Side-chain changes in a minibinder against a peptidase C39-like domain-containing protein

Target, the peptidase C39-like domain-containing protein: MAWQSQNTNTNANASGSGSGSGSGNANSSGQRECFSCSCAMLARHWGRVPDVEAYNLIRSRHGDTTRARAQLAALRSLGLRASFTTRGCRRDLEEEIAAGQPVAVGWLHHGPLHAPRGGGHWSVVIGFNGSDVIHHDPNGEADLLHGGSTANSDGAGRHYSWDHWLPRWEVEGPGSGWMLSCSG

Starting minibinder, 64 residues: RRLVAENAVDDDGNPFVVFMLGGDRHEVDRELVPSERDIRRYFRHMPGDVPEDFLRDFIRFVEQ

In silico complex, binder last:
Amino acid sequence: MAWQSQNTNTNANASGSGSGSGSGNANSSGQRECFSCSCAMLARHWGRVPDVEAYNLIRSRHGDTTRARAQLAALRSLGLRASFTTRGCRRDLEEEIAAGQPVAVGWLHHGPLHAPRGGGHWSVVIGFNGSDVIHHDPNGEADLLHGGSTANSDGAGRHYSWDHWLPRWEVEGPGSGWMLSCSG
Amino acid sequence: RRLVAENAVDDDGNPFVVFMLGGDRHEVDRELVPSERDIRRYFRHMPGDVPEDFLRDFIRFVEQ
């Protein structure tokens, strides 16, 4: 599954990555694009669009980047099955990945581990490795202990431990995770 | 400090709210924000910090 950045590559960043971001759709507000970028990665995974720009054009016909039903309508118009819930749990992620289905997840990006805060953020779960959840994170590498992002703008295949990520996803307790499922 | 918001319905009959925040247009399905608790939960997941005054105005808008 191909990774997609939500940001312009305006940093002479520590990673040295020349990767593009969603600057055409970001308008200095790349933070707003993580949900749509995550859904675009799903649509690309299932072979329905060539890039995030093509996805966002379709999604814009159905509504704003922050509206879950607009993302669902866009994905469904591409012939995909899609569903959204605010009641996701770890087992749901495990079942989707076991079925070969990457999953978009919404979680709290800021604040320390034991007191997570918004802004909310979206990424795509692509797998597991031992105690880690493997994410394609459109905003680069998250700092799960302190909140926000590290200097590493490469969000491809980030290993976020269950212990450090799950409190940010299941903020209101078990079965409170925000997730968008999608399959071709 | 004026909330700019309106109720809308999509082509499938799903009600949602269109609102302005930080100079940007946003949309949220009414089913995600039926109460003060759900509104505060939703805005916790929005990018950036949302002012408390905005949240109170949004709650008032949804409850009328």
């Amino acid at each position: 599954m191909a990774w997609q950045s939500q940001n312009t590559n305006t940093n002479a960043n520590a990673s040295g990555s020349g990767s593009g971001s969603g600057s055409g759709n970001a308008n200095s507000s790349g933070q707003r694009e993580c949900f749509s970028c995550s859904c675009a990665m799903l649509a690309r995974h299932w072979g329905r669009v060539p890039d995030v720009e093509a996805y966002n054009l379709i999604r814009s016909r159905h509504g704003d980047t922050t509206r879950a039903r607009a993302q669902l309508a866009a994905l469904r118009s591409l012939g995909l099955r899609a569903s959204f819930t605010t009641r996701g749990c770890r087992r749901d992620l495990e079942e989707e990945i076991a079925a070969g289905q990457p999953v978009a997840v919404g979680w709290l990006h800021h604040g320390p581990l034991h007191a997570p805060r918004g802004g909310g953020h979206w990424s795509v779960v692509i797998g597991f490795n031992g105690s880690d959840v493997i994410h394609h994170d459109p905003n680069g590498e998250a700092d799960l202990l302190h909140g926000g992002s590290t200097a590493n703008s490469d969000g491809a295949g980030r290993h976020y431990s269950w212990d450090h990520w799950l409190p940010r996803w299941e903020v209101e307790g078990p079965g409170s995770g925000w997730m968008l499922s999608c399959s071709g | 400090r004026r909330l700019v918001a309106e109720n809308a319905v999509d082509d499938d009959g799903n009600p949602f709210v269109v609102f302005m925040l930080g100079g940007d247009r946003h949309e949220v399905d009414r089913e995600l924000v039926p109460s003060e608790r759900d509104i505060r939960r939703y805005f916790r997941h929005m990018p950036g910090d949302v002012p408390e005054d905005f949240l109170r105005d949004f709650i008032r808008f949804v409850e009328q």

The site had two main parts. The target's Arg67 and Arg69 formed a positively charged patch facing the binder's strands and an adjoining loop. The binder's first helix lay against the target's Leu108, Trp178, Glu172 and a glycine-rich loop around Gly120. All structures and binding effects described here were computed, and however plausible, none was measured.

Round 1 tried N14F in the binder's second strand, where Asn14 rested against the target's Arg69. In this binder, the change was not predicted to alter binding appreciably, and the starting design remained the running best. Phe14 lay against the same arginine, and the binder's His26 gained a hydrogen bond to the target's Arg32, with no evident benefit.

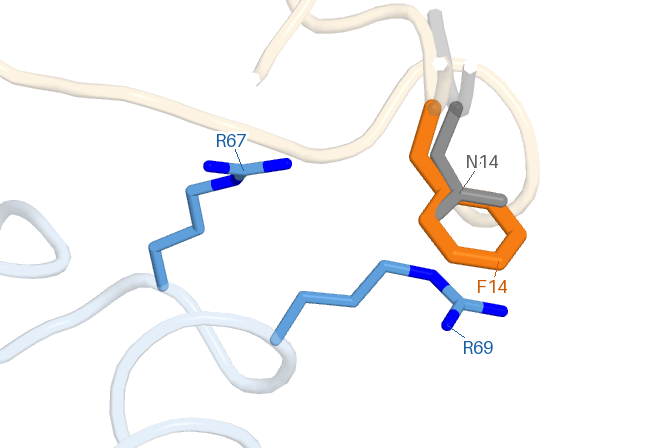
N14F beside the target's Arg67 and Arg69, with the old side chain in gray, the new one in orange and target residues in blue. Here and below, any dashes link polar atoms that lie close in one sampled model; a bond that most other predictions lack is treated as absent in the text.

Round 2 made R25A in the third strand, where Arg25 had a backbone hydrogen bond to the target's Arg32. With R25A, predicted binding came out about equal to the running best, and the change was not kept. Ala25 only grazed the target's Arg32 and Asp64, suggesting that the bond was dispensable.

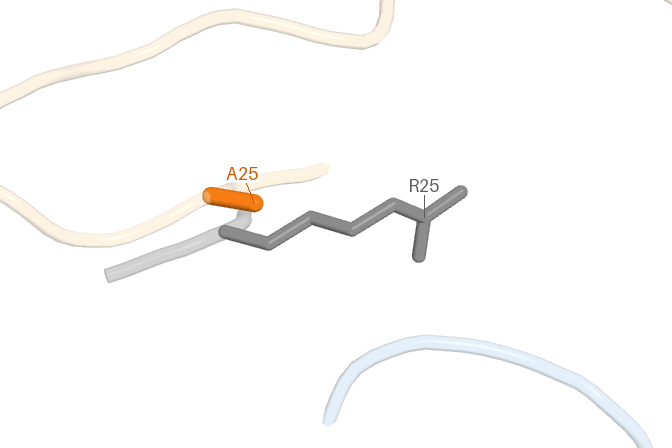
R25A, with no target residue near enough to draw.

Round 3 put H45D in the first helix. His45 sat against the target's Leu108 and Trp178 and shared a backbone hydrogen bond with its Gly120. Carrying H45D, the binder was predicted to be severely impaired relative to the running best. It could not be placed reliably on the target. A short, negative side chain probably suits neither those hydrophobic neighbours nor the target's nearby Glu172.

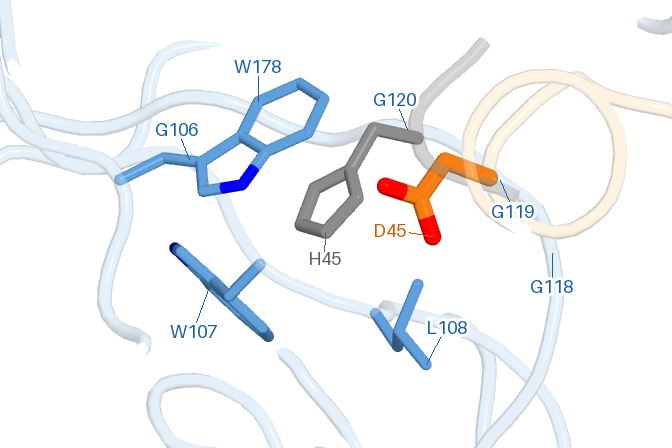
H45D among the target's Gly106, Trp107, Leu108, Gly118 to Gly120 and Trp178.

Round 4 tested E31L in the loop after the third strand, where Glu31 formed a salt bridge with the target's Arg69. The variant lost predicted affinity and was dropped. No dependable pose emerged, plausibly because leucine has no charge to pair with the arginine.

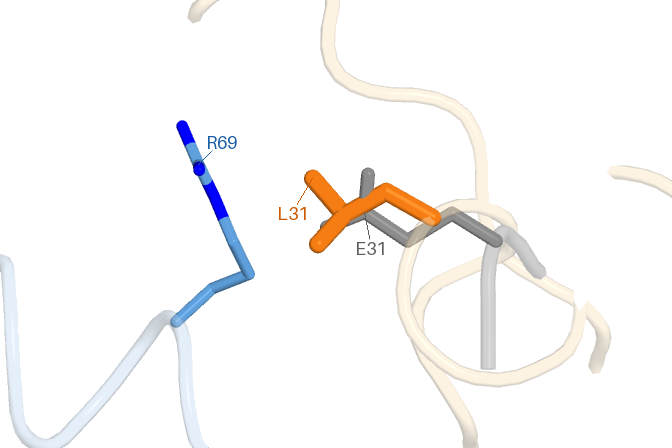
E31L next to the target's Arg69.

Round 5 replaced the same salt-bridging glutamate with its amide, E31Q. This was expected to weaken the complex, and the binder's placement was again uncertain. Glutamine keeps the shape and can still hydrogen bond, so the two rounds together point to the negative charge as what mattered.

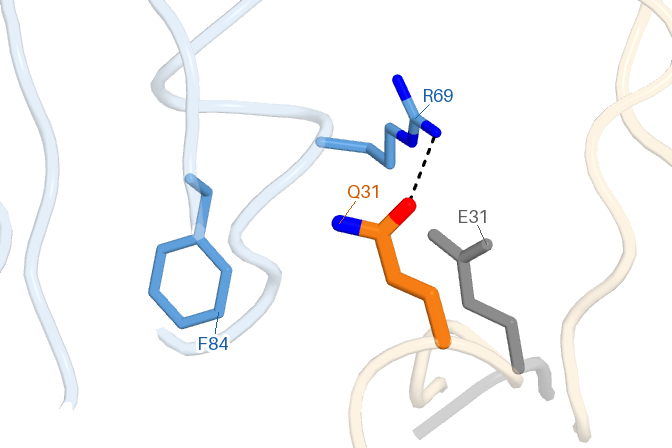
E31Q with the target's Arg69 and Phe84.

Round 6 made D49N at a binder loop residue with no steady target contact. Against the target, it made for an essentially unchanged binder in the prediction and was set aside. Asn49 found no partner either, and the binder's Arg25 lost its backbone bond to the target's Arg32 at no apparent cost.

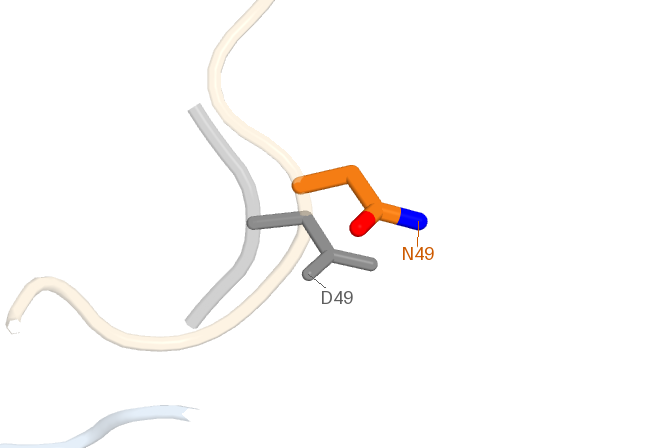
D49N, with the old binder laid onto the new pose and no target residue close enough to draw.

Round 7 tried F16L in the second strand, where Phe16 lay against the target's Arg67. In this binder, F16L reduced predicted binding and left no trustworthy pose. An aromatic face can attract an arginine's flat, charged end, an interaction leucine probably could not replace.

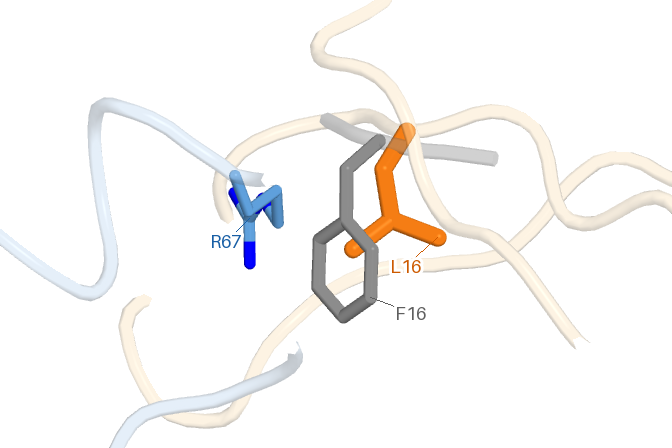
F16L beside the target's Arg67.

Round 8 introduced M46N in the first helix, where Met46 brushed the target's Gly119 and Gly120. With M46N, computed binding came out stronger, and the variant became the running best. Asn46 itself hardly reached the target's Trp178. However, the binder's His45 gained contact with the target's Val171 and a hydrogen bond to its Glu172, and the binder's Pro47 bonded backbone to backbone with the target's Gly119, while the binder's Arg25 lost its bond. The benefit may have been indirect, through better seating of the neighbours.

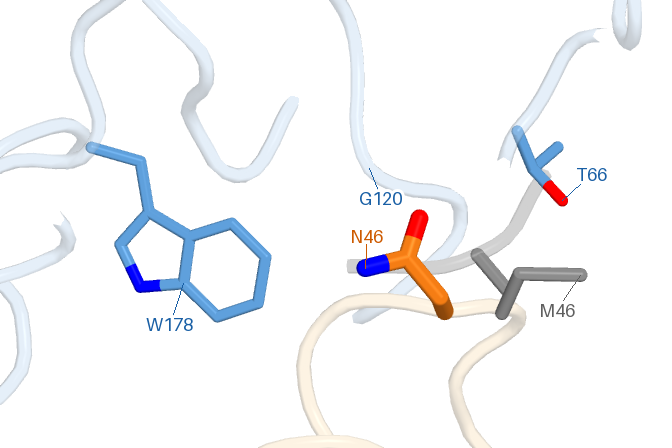
M46N with the target's Thr66, Gly120 and Trp178.

Round 9 reversed a charge in the same helix with R41E. Arg41 hydrogen bonded to the target's Thr86 and Ser176 and formed a salt bridge with its Glu172, though close to its like-charged Arg87. Carrying R41E, the binder was impaired in modelled binding, so the running best stood. Glu41 paired with Arg87, but that apparently did not repay losing the hydrogen bonds and setting an acid against Glu172.

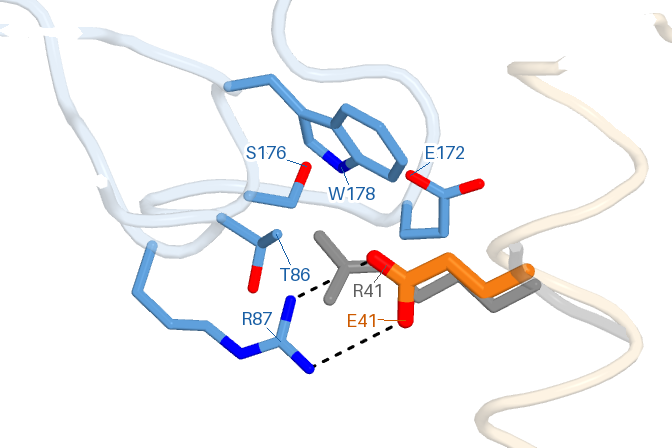
R41E among the target's Thr86, Arg87, Glu172, Ser176 and Trp178.

Round 10 combined R1G/R41E/H45R/P47F. Of the old residues, Arg1 had no steady contact, Arg41 held the target's Thr86, Ser176 and Glu172, His45 met its Leu108, Gly120, Val171, Glu172 and Trp178, and Pro47 bonded to its Gly119. The variant gained greatly in predicted affinity and became the running best.

Arg45 kept the hydrophobic contacts, formed a salt bridge with Glu172 and hydrogen bonded to the target's backbone at Gly106, Trp169 and Ser176, while its own backbone paired with Gly119 and Gly120. Gly1 stayed free, Glu41 lay against Glu172, and Phe47 skimmed the target's Gly118. Elsewhere the binder's Asp29 gained a bond to the target's Ala68 backbone, and its Leu32 replaced its Tyr42 against Trp178. Arg45, long enough to cross a hydrophobic surface and reach polar partners, is the likeliest contributor, but the round did not isolate it.

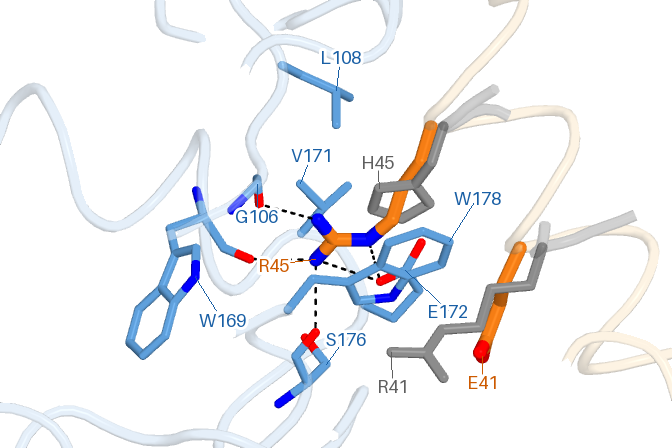
H45R and R41E with the target's Gly106, Leu108, Trp169, Val171, Glu172, Ser176 and Trp178.

Round 11 made G13D/N14D/D29S/E41R. Gly13 had no steady contact, Asn14 touched the target's Arg69, and Glu41 its Glu172. Asp29, in the third strand, formed a salt bridge with the target's Arg67 and hydrogen bonds to its Ala68 and Arg69 backbone. The set was expected to weaken the complex and was discarded. Asp13 made no contact, but new salt bridges joined the binder's Asp14 to both arginines, its Glu27 to Arg67 and its Arg41 to Glu172. Ser29 made only a hydrogen bond to Arg67, so losing Asp29 may have outweighed those gains.

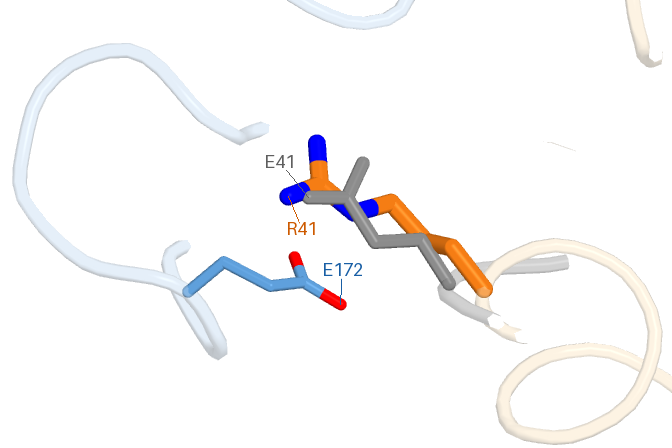
E41R beside the target's Glu172.

Round 12 tried R25F/E31P/R44E/D49N. Arg25 now had no steady contact, Glu31 paired with the target's Arg69, Arg44 lightly touched its Leu108, Gly118, Val171 and Glu172, and Asp49 grazed its Arg117. Against the target, the combination was predicted to make a far worse binder, with no reliable pose. Removing the Glu31 charge fits the earlier losses there, though proline's rigid backbone or another acid near Glu172 could also have contributed.

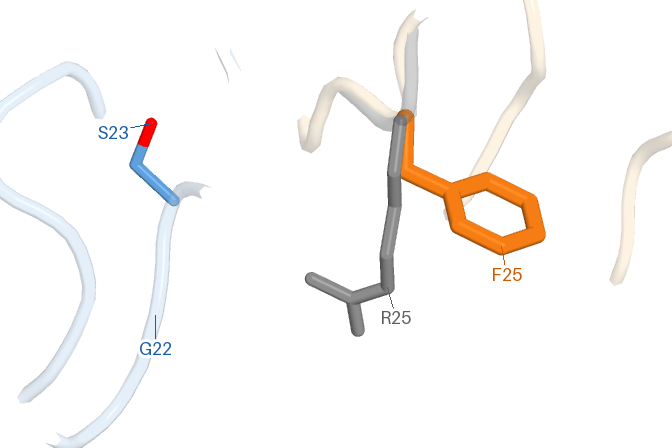
R25F near the target's Gly22 and Ser23, with the variant laid onto the earlier design's pose.

Round 13 tested D29S alone, replacing the aspartate that held the target's Arg67 and its Ala68 and Arg69 backbone. In this binder, D29S sharply reduced predicted binding, and no convincing placement was found. Short, neutral serine presumably cannot engage both charge and backbone. The milder loss in round 11 hints that the accompanying changes partly compensated.

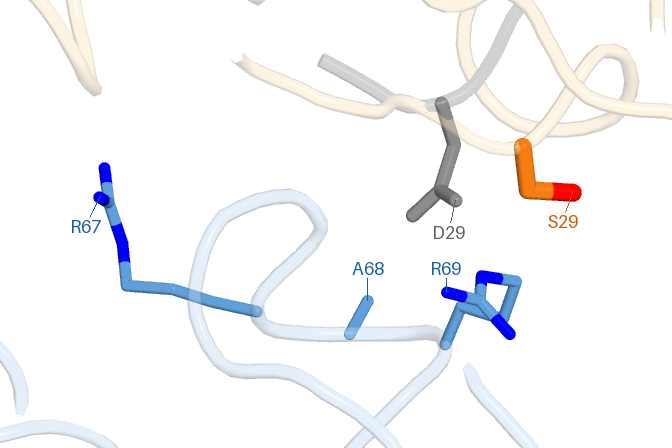
D29S with the target's Arg67, Ala68 and Arg69.

Round 14 made L32F, at a loop leucine resting on the target's Trp178. With L32F, modelled binding came out far weaker than for the running best. Phe32 lay against the target's Ala68 and Phe84 instead, and the binder shifted, bringing its Arg37 near the target's Arg87 and its Asp38 and Glu41 into salt bridges with that residue. The ring was probably too bulky for the original fit.

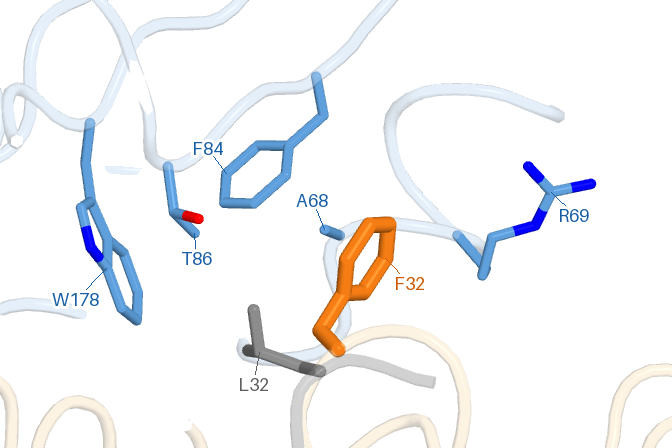
L32F among the target's Ala68, Arg69, Phe84, Thr86 and Trp178.

Round 15 combined F16D/D29E/R45K/N46G. Phe16 and Asp29 engaged the target's arginine patch, Arg45 held its network around the target's Glu172 and Trp178, and Asn46 touched the target's Gly120. Carrying these changes, the binder was computed to be heavily impaired relative to the running best, and its pose was unresolved. No single change can be blamed, but Asp16 lacks the ring, Glu29 has a different reach, and Lys45 offers fewer hydrogen bond donors than arginine.

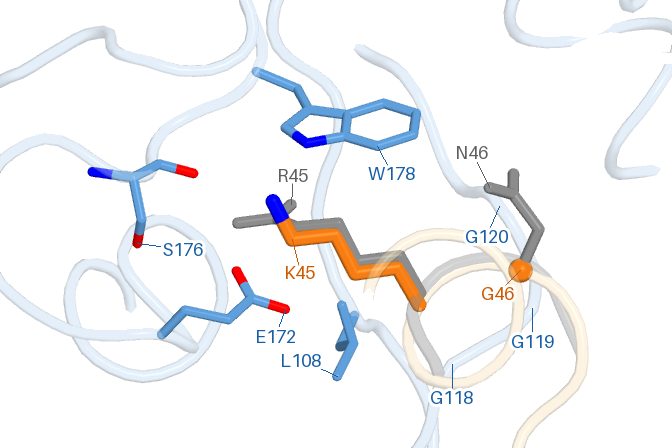
R45K and N46G, laid onto the earlier design's pose, with the target's Leu108, Gly118 to Gly120, Glu172, Ser176 and Trp178.

Round 16 introduced P34R at a loop proline without steady target contact. The variant gained predicted affinity and became the running best. Arg34 had no lasting partner either, so the contacts do not explain the gain.

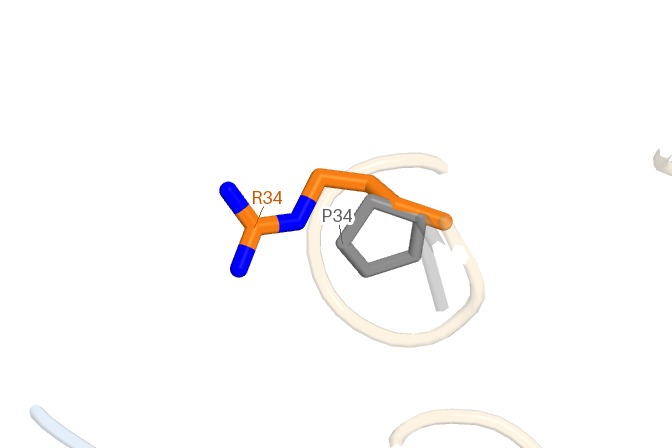
P34R, with no target residue within drawing distance.

Round 17 tested E41R alone, where Glu41 sat against the target's like-charged Glu172. The change was expected to leave the complex about as stable and was not kept. Arg41 regained its hydrogen bonds to the target's Thr86 and Ser176 and its salt bridge with Glu172, but the binder's Arg44, which by now paired with Glu172, lost that contact. With Arg45 also serving that glutamate, an arginine at 41 may have mattered less than in round 9.

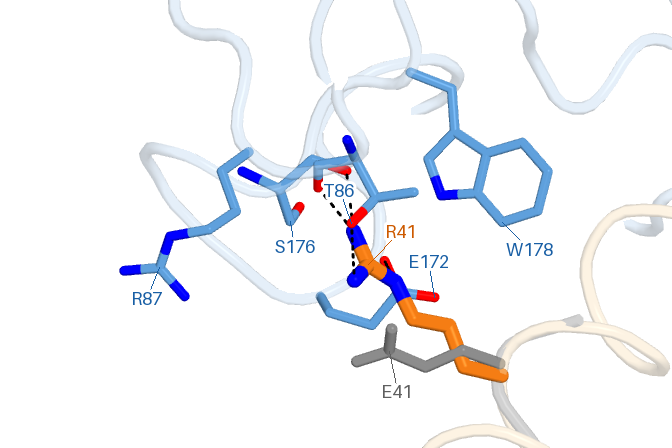
E41R with the target's Thr86, Arg87, Glu172, Ser176 and Trp178.

Round 18 made R44Y in the first helix, where Arg44 paired with the target's Glu172 and shared a backbone hydrogen bond with its Gly118. Against the target, R44Y made for a binder of similar predicted strength, and the running best stood. Tyr44 lay on the target's Leu108 and Val171 and bonded to its Pro116 backbone, apparently an even trade.

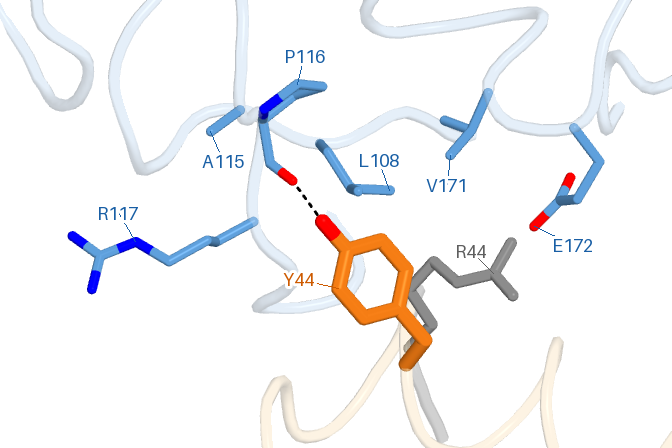
R44Y among the target's Leu108, Ala115, Pro116, Arg117, Val171 and Glu172.

The best design overall came from round 16, carried R1G/P34R/R41E/H45R/M46N/P47F, and was predicted to bind far better than the start: GRLVAENAVDDDGNPFVVFMLGGDRHEVDRELVRSERDIREYFRRNFGDVPEDFLRDFIRFVEQ

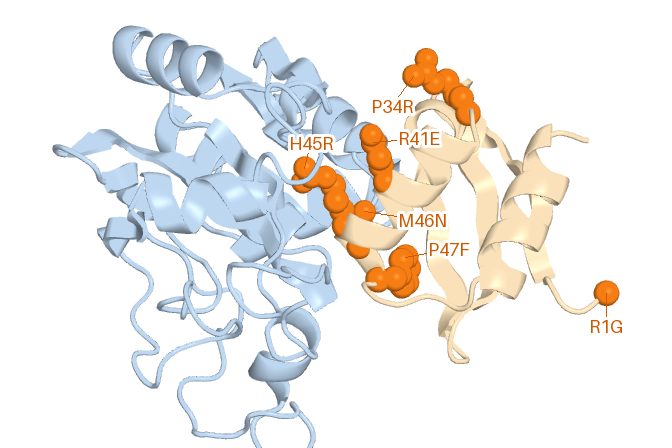
The whole final complex, with the target in pale blue, the binder in pale orange and side chains that differ from the start as orange spheres.

The predictions favor a binder that holds both parts of the site. Facing the target's Arg67 and Arg69, they favor an aromatic ring at binder position 16, an aspartate at 29 that reaches both charge and backbone, and a negative charge at 31. On the other side, they favor leucine at 32 against the target's Phe84 and Trp178, and apparently arginine at 45, which spanned the target's Leu108, Val171 and Trp178 to reach its Glu172 and backbone, although that change was never tested alone. Asparagine at 46 and arginine at 34 helped without substantial contacts of their own.

Binder positions 14, 25, 44 and 49 tolerated the single changes tried, and 41 accepted either charge in the design containing Arg45. The predictions argue against an acid at 45, a bulky ring at 32, losing the ring at 16, and neutralizing 29 or 31.